Researcher: The target is a thioredoxin family protein from Microbacterium: MDAVTTLTIISKPDCHLCDVAREIVDTVVADLPEDAVEVEELSILDDPALYAQWWEKIPVVLIDDRLHAHWRLSPDRLRAALEDASAPASPVPPTPEESA

The starting binder is an antibody Fv: VH: EVQLVQSGAEVKKPGSSVKVSCKASGGIFRFDIISWVRQAPGQGLEWMGGIVILFGTTNYAQKFQGRVTITADESTSTAYMELSSLRSEDTAVYYCARRVSYLTPLDIWGQGTLVTVSS VL: NFMLTQPHSVSESPGKTVTISCTRSSGSKIGRRIYWYQQRPGSAPTTVIYRGDERASGVPDRFSGSIDSSSNSASLTISGLKTEDEADYYCQSYDSPTRGLVFGGGTKLTVL

The two are predicted to dock like this:
Amino acid sequence: MDAVTTLTIISKPDCHLCDVAREIVDTVVADLPEDAVEVEELSILDDPALYAQWWEKIPVVLIDDRLHAHWRLSPDRLRAALEDASAPASPVPPTPEESA
Amino acid sequence: EVQLVQSGAEVKKPGSSVKVSCKASGGIFRFDIISWVRQAPGQGLEWMGGIVILFGTTNYAQKFQGRVTITADESTSTAYMELSSLRSEDTAVYYCARRVSYLTPLDIWGQGTLVTVSS
Amino acid sequence: NFMLTQPHSVSESPGKTVTISCTRSSGSKIGRRIYWYQQRPGSAPTTVIYRGDERASGVPDRFSGSIDSSSNSASLTISGLKTEDEADYYCQSYDSPTRGLVFGGGTKLTVL
């Protein structure tokens, strides 16, 4: 409760889906209070552990280090998740729509 | 157990270069991120840069860009930091330290290498 | 780019409690990726706190970490001070745009 919500984008260079995810994150976060969310981006090419874990799933979006989405990101689902960040995050797997 | 052992103390003249080595043992060097941090006498810790061993990619603090070169040799499990155009203000203890991920601290530190720059 | 500001020194008597602050200077909020290191004279630093509030293995439970978003700061609190706690303490975070490590300026703790 005391810390700001952290949104993490796990990506790599030259990744079209990563560019799309970045734009969605930028758009959604811009609608929130200026200091509500800290956005960070990490490249799997800078971190061997992230590479081992996520190389097949890029882009990945984590909210407070919990998986929110991978491959494709929904603006509406992201907004809802960030607005509910004060509540315990559910460890619910990505929806079938993401896997399709 | 994982250890980082650094080369011995050096005395250098202004304008010269120094190359400090950092040898890893007891772990898998290939999966480490090796960082270099220095500490001038009586001063705080200052990050200089690092290398992602698996990919060979380097990243340097802006202050040291152009003067620092970080390399690694997987065959000897050794990382190197070379600092050029030395000045007296570069007198410091130079540490190598490793982390395995962005999400972890620098969990293993070398013993430090004193580099003294004097005329 | 941001800075982490710590007091230069703090002191307190054995058995008392001390708190060392670490304030983020940018307009962005401090997150949970704050690490604390202890450095005794002549030695390399060792990790005390992970991720804002998790103690490293072997660290006594009188060491604790916290984040205060209202002051945009992290804190290291040491209760039941012992003379062996006399050391320099550094906070550290990661700056994702530059992919670099940022250290606070360090705090010398004196136990009288």

Where does it sit?

Modeller: On an acidic surface that includes the target's Glu38, Glu40, Asp46, Asp47 and Asp65, with nonpolar footholds at Leu42, Leu45, Pro48 and Tyr51. Numbering runs sequentially along each chain. All structures and shifts in binding here are predictions, not measurements. Each round builds on the working design, the best so far.

Researcher: What does heavy-chain valine 52 to tyrosine do? The valine touches the target's Asp46 and Pro48.

Modeller: Predicted affinity is about the same, so valine stays. The antibody sits differently, with the tyrosine hydrogen-bonding to the target's Glu23, perhaps because the ring cannot fit the original arrangement.

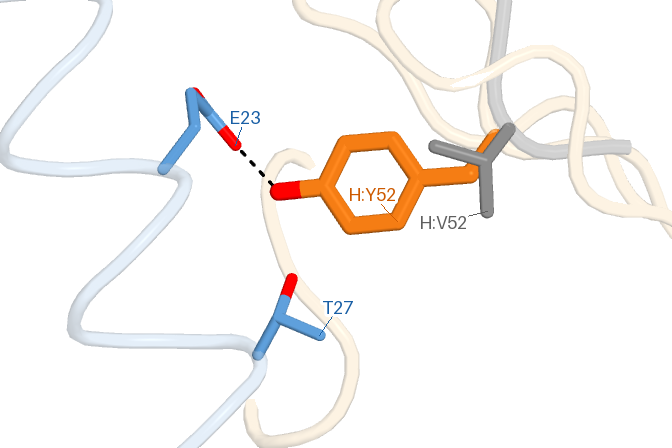
Heavy-chain valine 52 (gray) to tyrosine (orange), with target Glu23 and Thr27 (blue) and the old binder laid onto the new pose. Dashes in these pictures mark polar contacts in a single prediction; the discussion ignores those that don't recur across predictions.

Researcher: And light-chain arginine 99 to histidine? The arginine forms a salt bridge with the target's Asp46.

Modeller: Predicted affinity is lower, and no reliable placement emerges. Histidine, shorter and mostly neutral, probably cannot maintain that bridge.

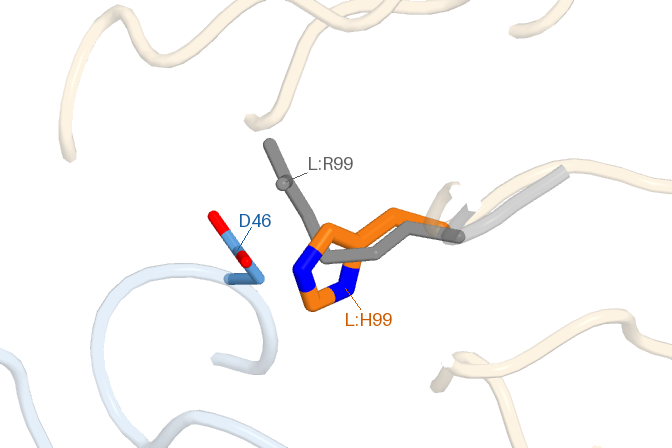
Light-chain arginine 99 to histidine, with target Asp46.

Researcher: Light-chain serine 96 to alanine, where serine rests against the target's Glu40?

Modeller: That lowers predicted affinity and leaves the new contacts uncertain. The lost hydroxyl may suit these polar surroundings.

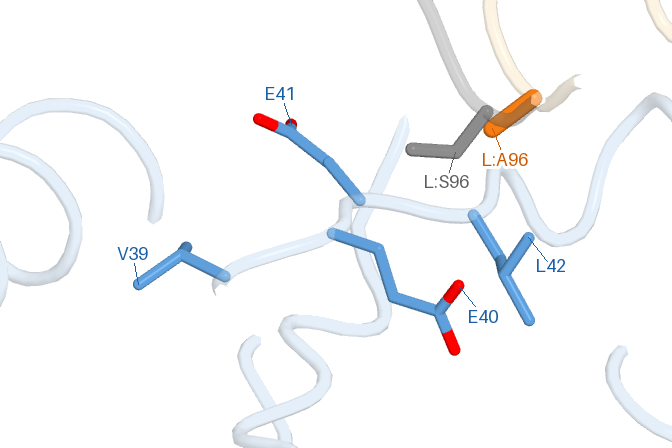
Light-chain serine 96 to alanine, with target Val39 through Leu42.

Researcher: Heavy-chain valine 100 only grazes the target's Asp47 and Ala49. What if it becomes arginine?

Modeller: Predicted affinity is lower, with no dependable structure. Despite the acid nearby, arginine may be too bulky for this loop position.

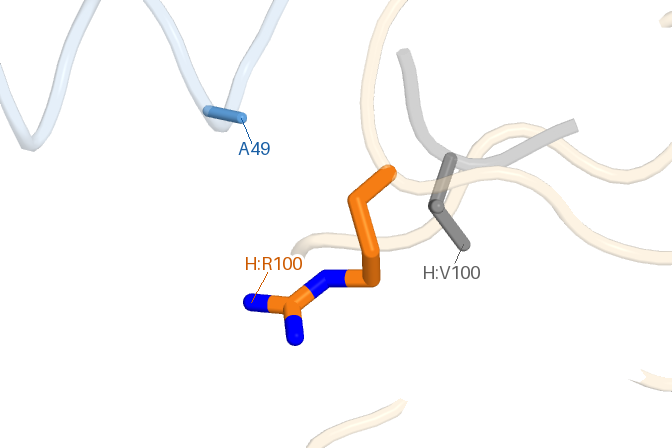
Heavy-chain valine 100 to arginine, with target Ala49.

Researcher: How about heavy-chain phenylalanine 55 to methionine? The ring lies against the target's Leu45 and Tyr51.

Modeller: Methionine gives lower predicted affinity. Its position is unresolved, but a flexible chain plausibly covers that patch less well than a flat ring.

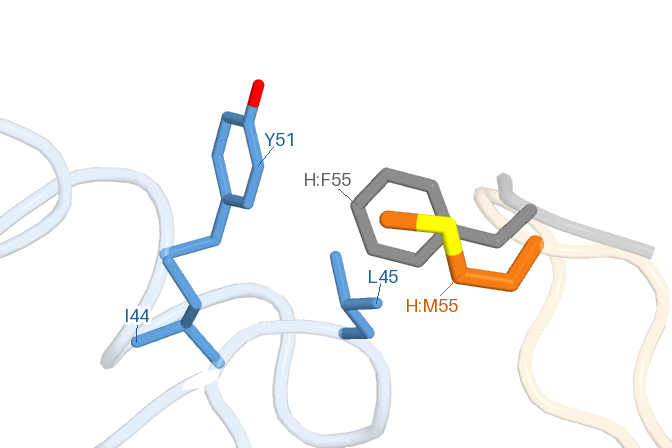
Heavy-chain phenylalanine 55 to methionine, with target Ile44, Leu45 and Tyr51.

Researcher: And heavy-chain phenylalanine 55 to valine, at the same patch?

Modeller: Predicted affinity is again lower, and the fit uncertain. Both replacements are hydrophobic, which suggests that the ring's size or shape matters.

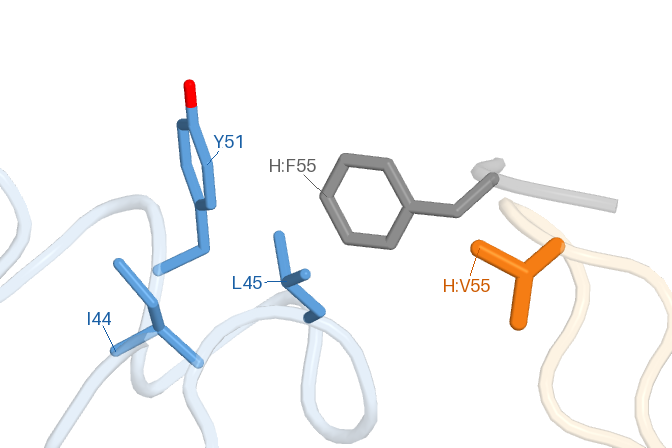
Heavy-chain phenylalanine 55 to valine, with target Ile44, Leu45 and Tyr51.

Researcher: This round pairs heavy-chain serine 101 to asparagine with light-chain tyrosine 94 to phenylalanine. The serine hydrogen-bonds to the target's Asp47, and the tyrosine touches its Leu42.

Modeller: Together they lower predicted affinity, with no clear binding arrangement. Disturbing the hydrogen bond could explain it, but neither change is isolated.

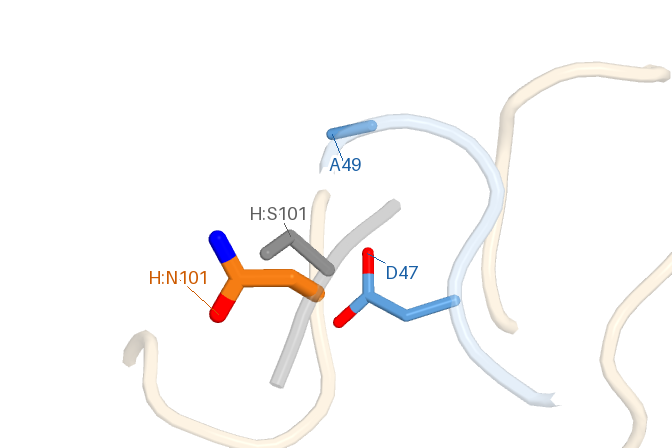
Heavy-chain serine 101 to asparagine, with target Asp47 and Ala49.

Researcher: What about heavy-chain tyrosine 102 to phenylalanine with light-chain arginine 99 to lysine? The tyrosine meets target Leu42 and makes a backbone hydrogen bond to target Asp47; the arginine pairs with target Asp46.

Modeller: The pair has lower predicted affinity, and its contacts cannot be trusted. Lysine keeps the charge but has less reach, though either change could be responsible.

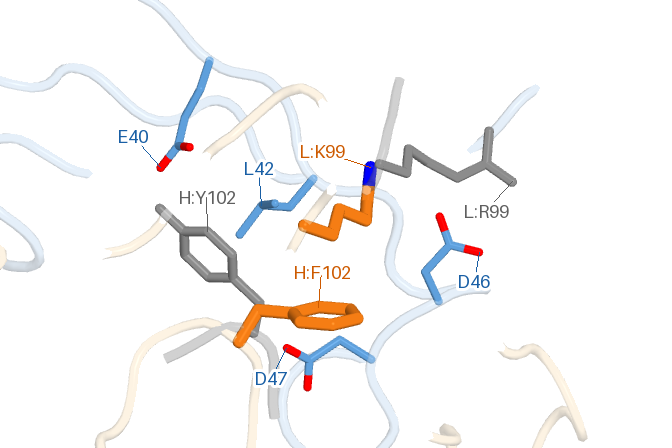
Heavy-chain tyrosine 102 to phenylalanine and light-chain arginine 99 to lysine, with target Glu40, Leu42, Asp46 and Asp47.

Researcher: Back beside the target's Glu40, what does light-chain serine 96 to histidine do?

Modeller: It lowers predicted affinity and leaves the complex ill-defined. With alanine also losing, this spot seems to prefer something both small and polar.

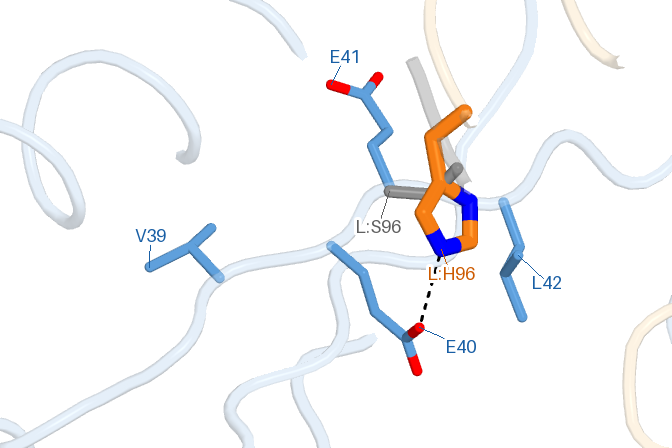
Light-chain serine 96 to histidine, with target Val39 through Leu42.

Researcher: And heavy-chain tyrosine 102 to phenylalanine alone, next to the target's Leu42 and Asp47?

Modeller: Predicted affinity is lower, without a reliable structure. The original contacts don't explain this, since the hydrogen bond uses the backbone and only the hydroxyl is removed.

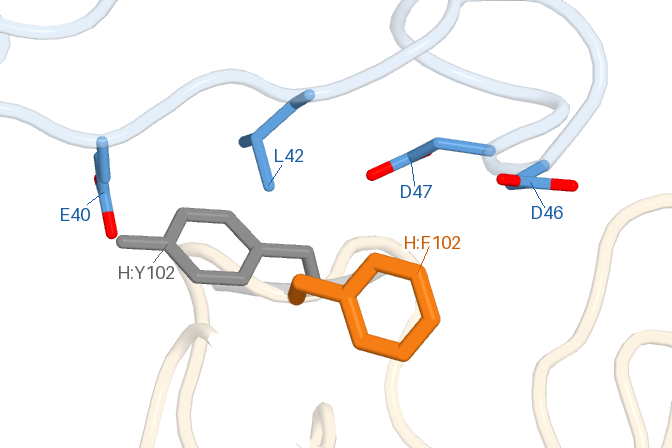
Heavy-chain tyrosine 102 to phenylalanine, with target Glu40, Leu42, Asp46 and Asp47.

Researcher: Heavy-chain leucine 54 to isoleucine? The leucine leans on the target's Pro48.

Modeller: Predicted affinity is essentially unchanged, so leucine stays. Isoleucine keeps that contact, apparently as an equivalent nonpolar partner, and light-chain Arg32 gains one with target Asp64.

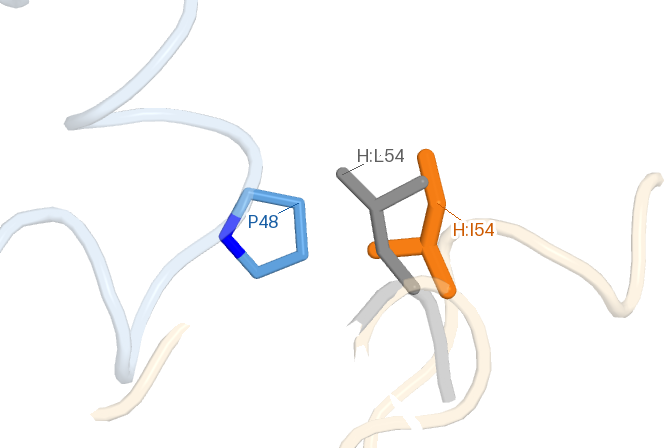
Heavy-chain leucine 54 to isoleucine, with target Pro48.

Researcher: Take two heavy-chain changes, valine 100 to tyrosine and tyrosine 102 to phenylalanine. The valine skims target Asp47 and Ala49; the original tyrosine contacts target Leu42 and Asp47.

Modeller: Predicted affinity comes out lower, with the placement unclear. The phenylalanine already loses alone, so this says little about position 100.

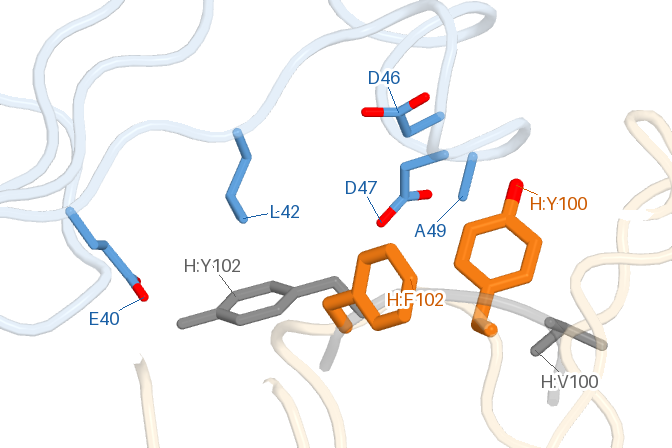
Heavy-chain valine 100 to tyrosine and tyrosine 102 to phenylalanine, with target Glu40, Leu42, Asp46, Asp47 and Ala49.

Researcher: And heavy-chain phenylalanine 55 to valine with heavy-chain tyrosine 102 to methionine? One touches target Leu45 and Tyr51, the other target Leu42 and Asp47.

Modeller: Lower predicted affinity, and no settled arrangement. Valine 55 could account for that, leaving methionine's effect unknown.

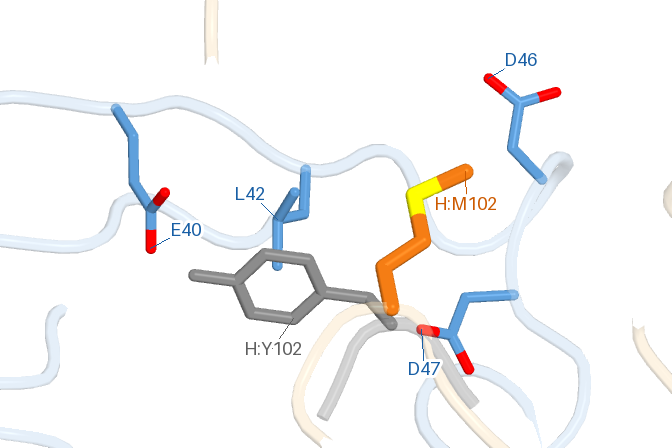
Heavy-chain tyrosine 102 to methionine, with target Glu40, Leu42, Asp46 and Asp47.

Researcher: What of light-chain arginine 32 to glutamate? The arginine just brushes the target's Ala3.

Modeller: Reversing the charge lowers predicted affinity. The geometry is uncertain, but this acidic surface probably repels glutamate. The working design is still the starting one.

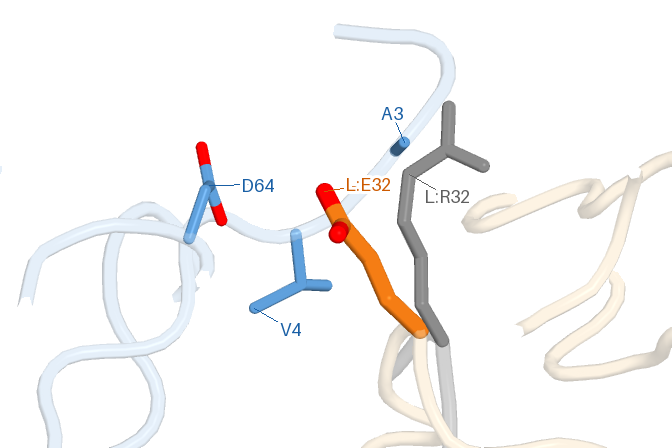
Light-chain arginine 32 to glutamate, with target Ala3, Val4 and Asp64.

Researcher: Heavy-chain phenylalanine 31 to asparagine? That ring has only glancing contact with the target's Pro48.

Modeller: Predicted affinity is higher, and the change joins the working design. Asparagine touches the proline just as lightly, so the contacts don't explain the gain.

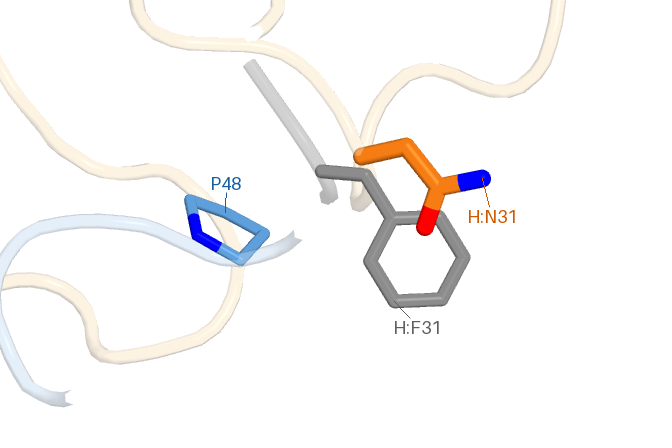
Heavy-chain phenylalanine 31 to asparagine, with target Pro48.

Researcher: How does heavy-chain leucine 54 to lysine fare, where leucine meets the target's Pro48?

Modeller: Predicted affinity is far lower, with no trustworthy placement. Since isoleucine is tolerated, the likely problem is putting a charge at a nonpolar contact.

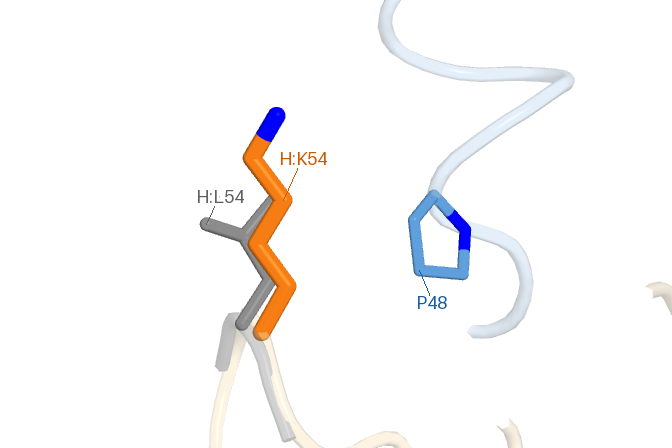
Heavy-chain leucine 54 to lysine, with target Pro48.

Researcher: And heavy-chain tyrosine 102 to valine? In the working design, the tyrosine lies against target Asp46 and Asp47, its backbone still bonded to the latter.

Modeller: Predicted affinity is far higher, so valine is kept. It retains the backbone bond and nestles against target Leu42, while heavy-chain Val52 loses contact with target Pro48. A compact, branched side chain may seat the loop better than either aromatic ring.

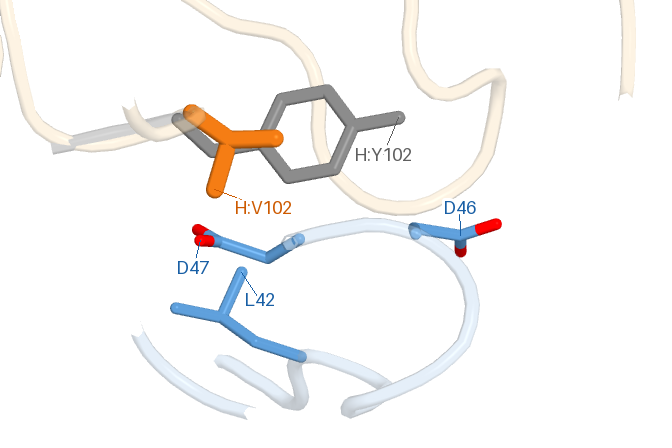
Heavy-chain tyrosine 102 to valine, with target Leu42, Asp46 and Asp47.

Researcher: What about heavy-chain valine 52 to alanine with light-chain glycine 31 to threonine? The valine touches target Asp46; the glycine has no steady partner.

Modeller: The pair gives higher predicted affinity, and both are kept. Alanine still touches target Asp46, and threonine reaches target Glu38. Heavy-chain Leu54 now meets target Tyr51, while heavy-chain Thr57 rests on target Leu45 and hydrogen-bonds to its backbone. Alanine may let its loop settle closer, but neither change can be credited alone.

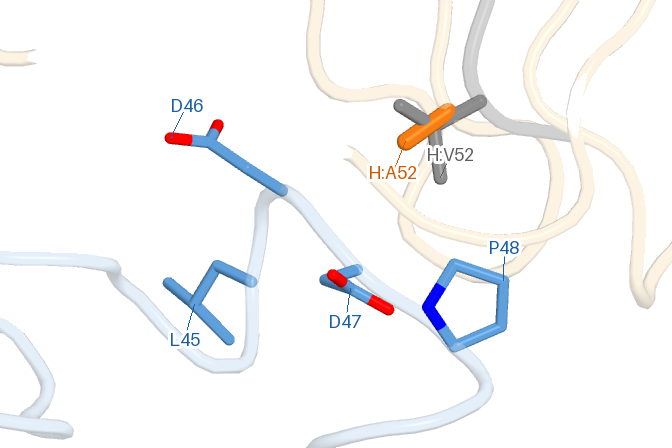
Heavy-chain valine 52 to alanine, with target Leu45 through Pro48.

Researcher: Which design is best overall?

Modeller: The one carrying heavy-chain Asn31, Ala52 and Val102 with light-chain Thr31: VH: EVQLVQSGAEVKKPGSSVKVSCKASGGIFRNDIISWVRQAPGQGLEWMGGIAILFGTTNYAQKFQGRVTITADESTSTAYMELSSLRSEDTAVYYCARRVSVLTPLDIWGQGTLVTVSS VL: NFMLTQPHSVSESPGKTVTISCTRSSGSKITRRIYWYQQRPGSAPTTVIYRGDERASGVPDRFSGSIDSSSNSASLTISGLKTEDEADYYCQSYDSPTRGLVFGGGTKLTVL

Its predicted affinity is far higher than the starting design's, and its interface is modelled with confidence.

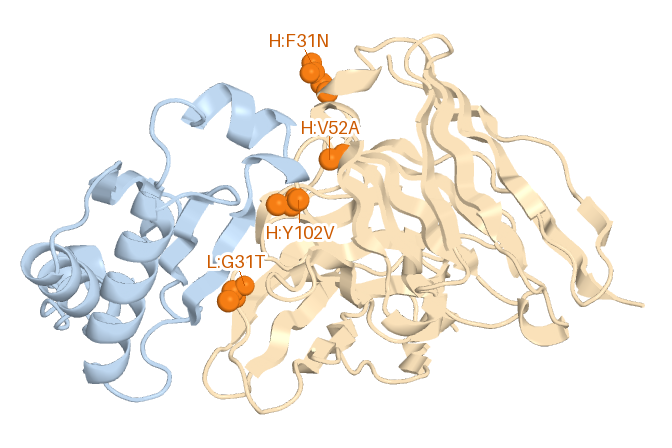
The final complex, with the target pale blue, the binder pale orange and side chains that differ from the start as orange spheres.

Researcher: So what does this target want from a binder?

Modeller: The predictions favor positive light-chain residues facing the target's acids: Arg24 with target Glu38, Arg33 with target Glu40 and Asp65, Arg51 with target Asp65, and Arg99 with target Asp46. Of those, only position 99 is varied here. Small, polar light-chain Ser96 suits the space beside target Glu40.

On the heavy chain, they favor an aliphatic residue at 54 and an aromatic ring at 55, covering target Leu45, Pro48 and Tyr51. Compact valine is preferred at 102, where its backbone joins Ser101 in hydrogen-bonding to target Asp47. Asparagine is preferred to phenylalanine at heavy-chain 31, while heavy-chain Ala52 and light-chain Thr31 are supported only as a pair.

They disfavor lysine at heavy-chain 54 most strongly, along with arginine at heavy-chain 100, phenylalanine at heavy-chain 102, an acid at light-chain 32, and giving up the heavy-chain Phe55 ring or the light-chain Arg99 salt bridge.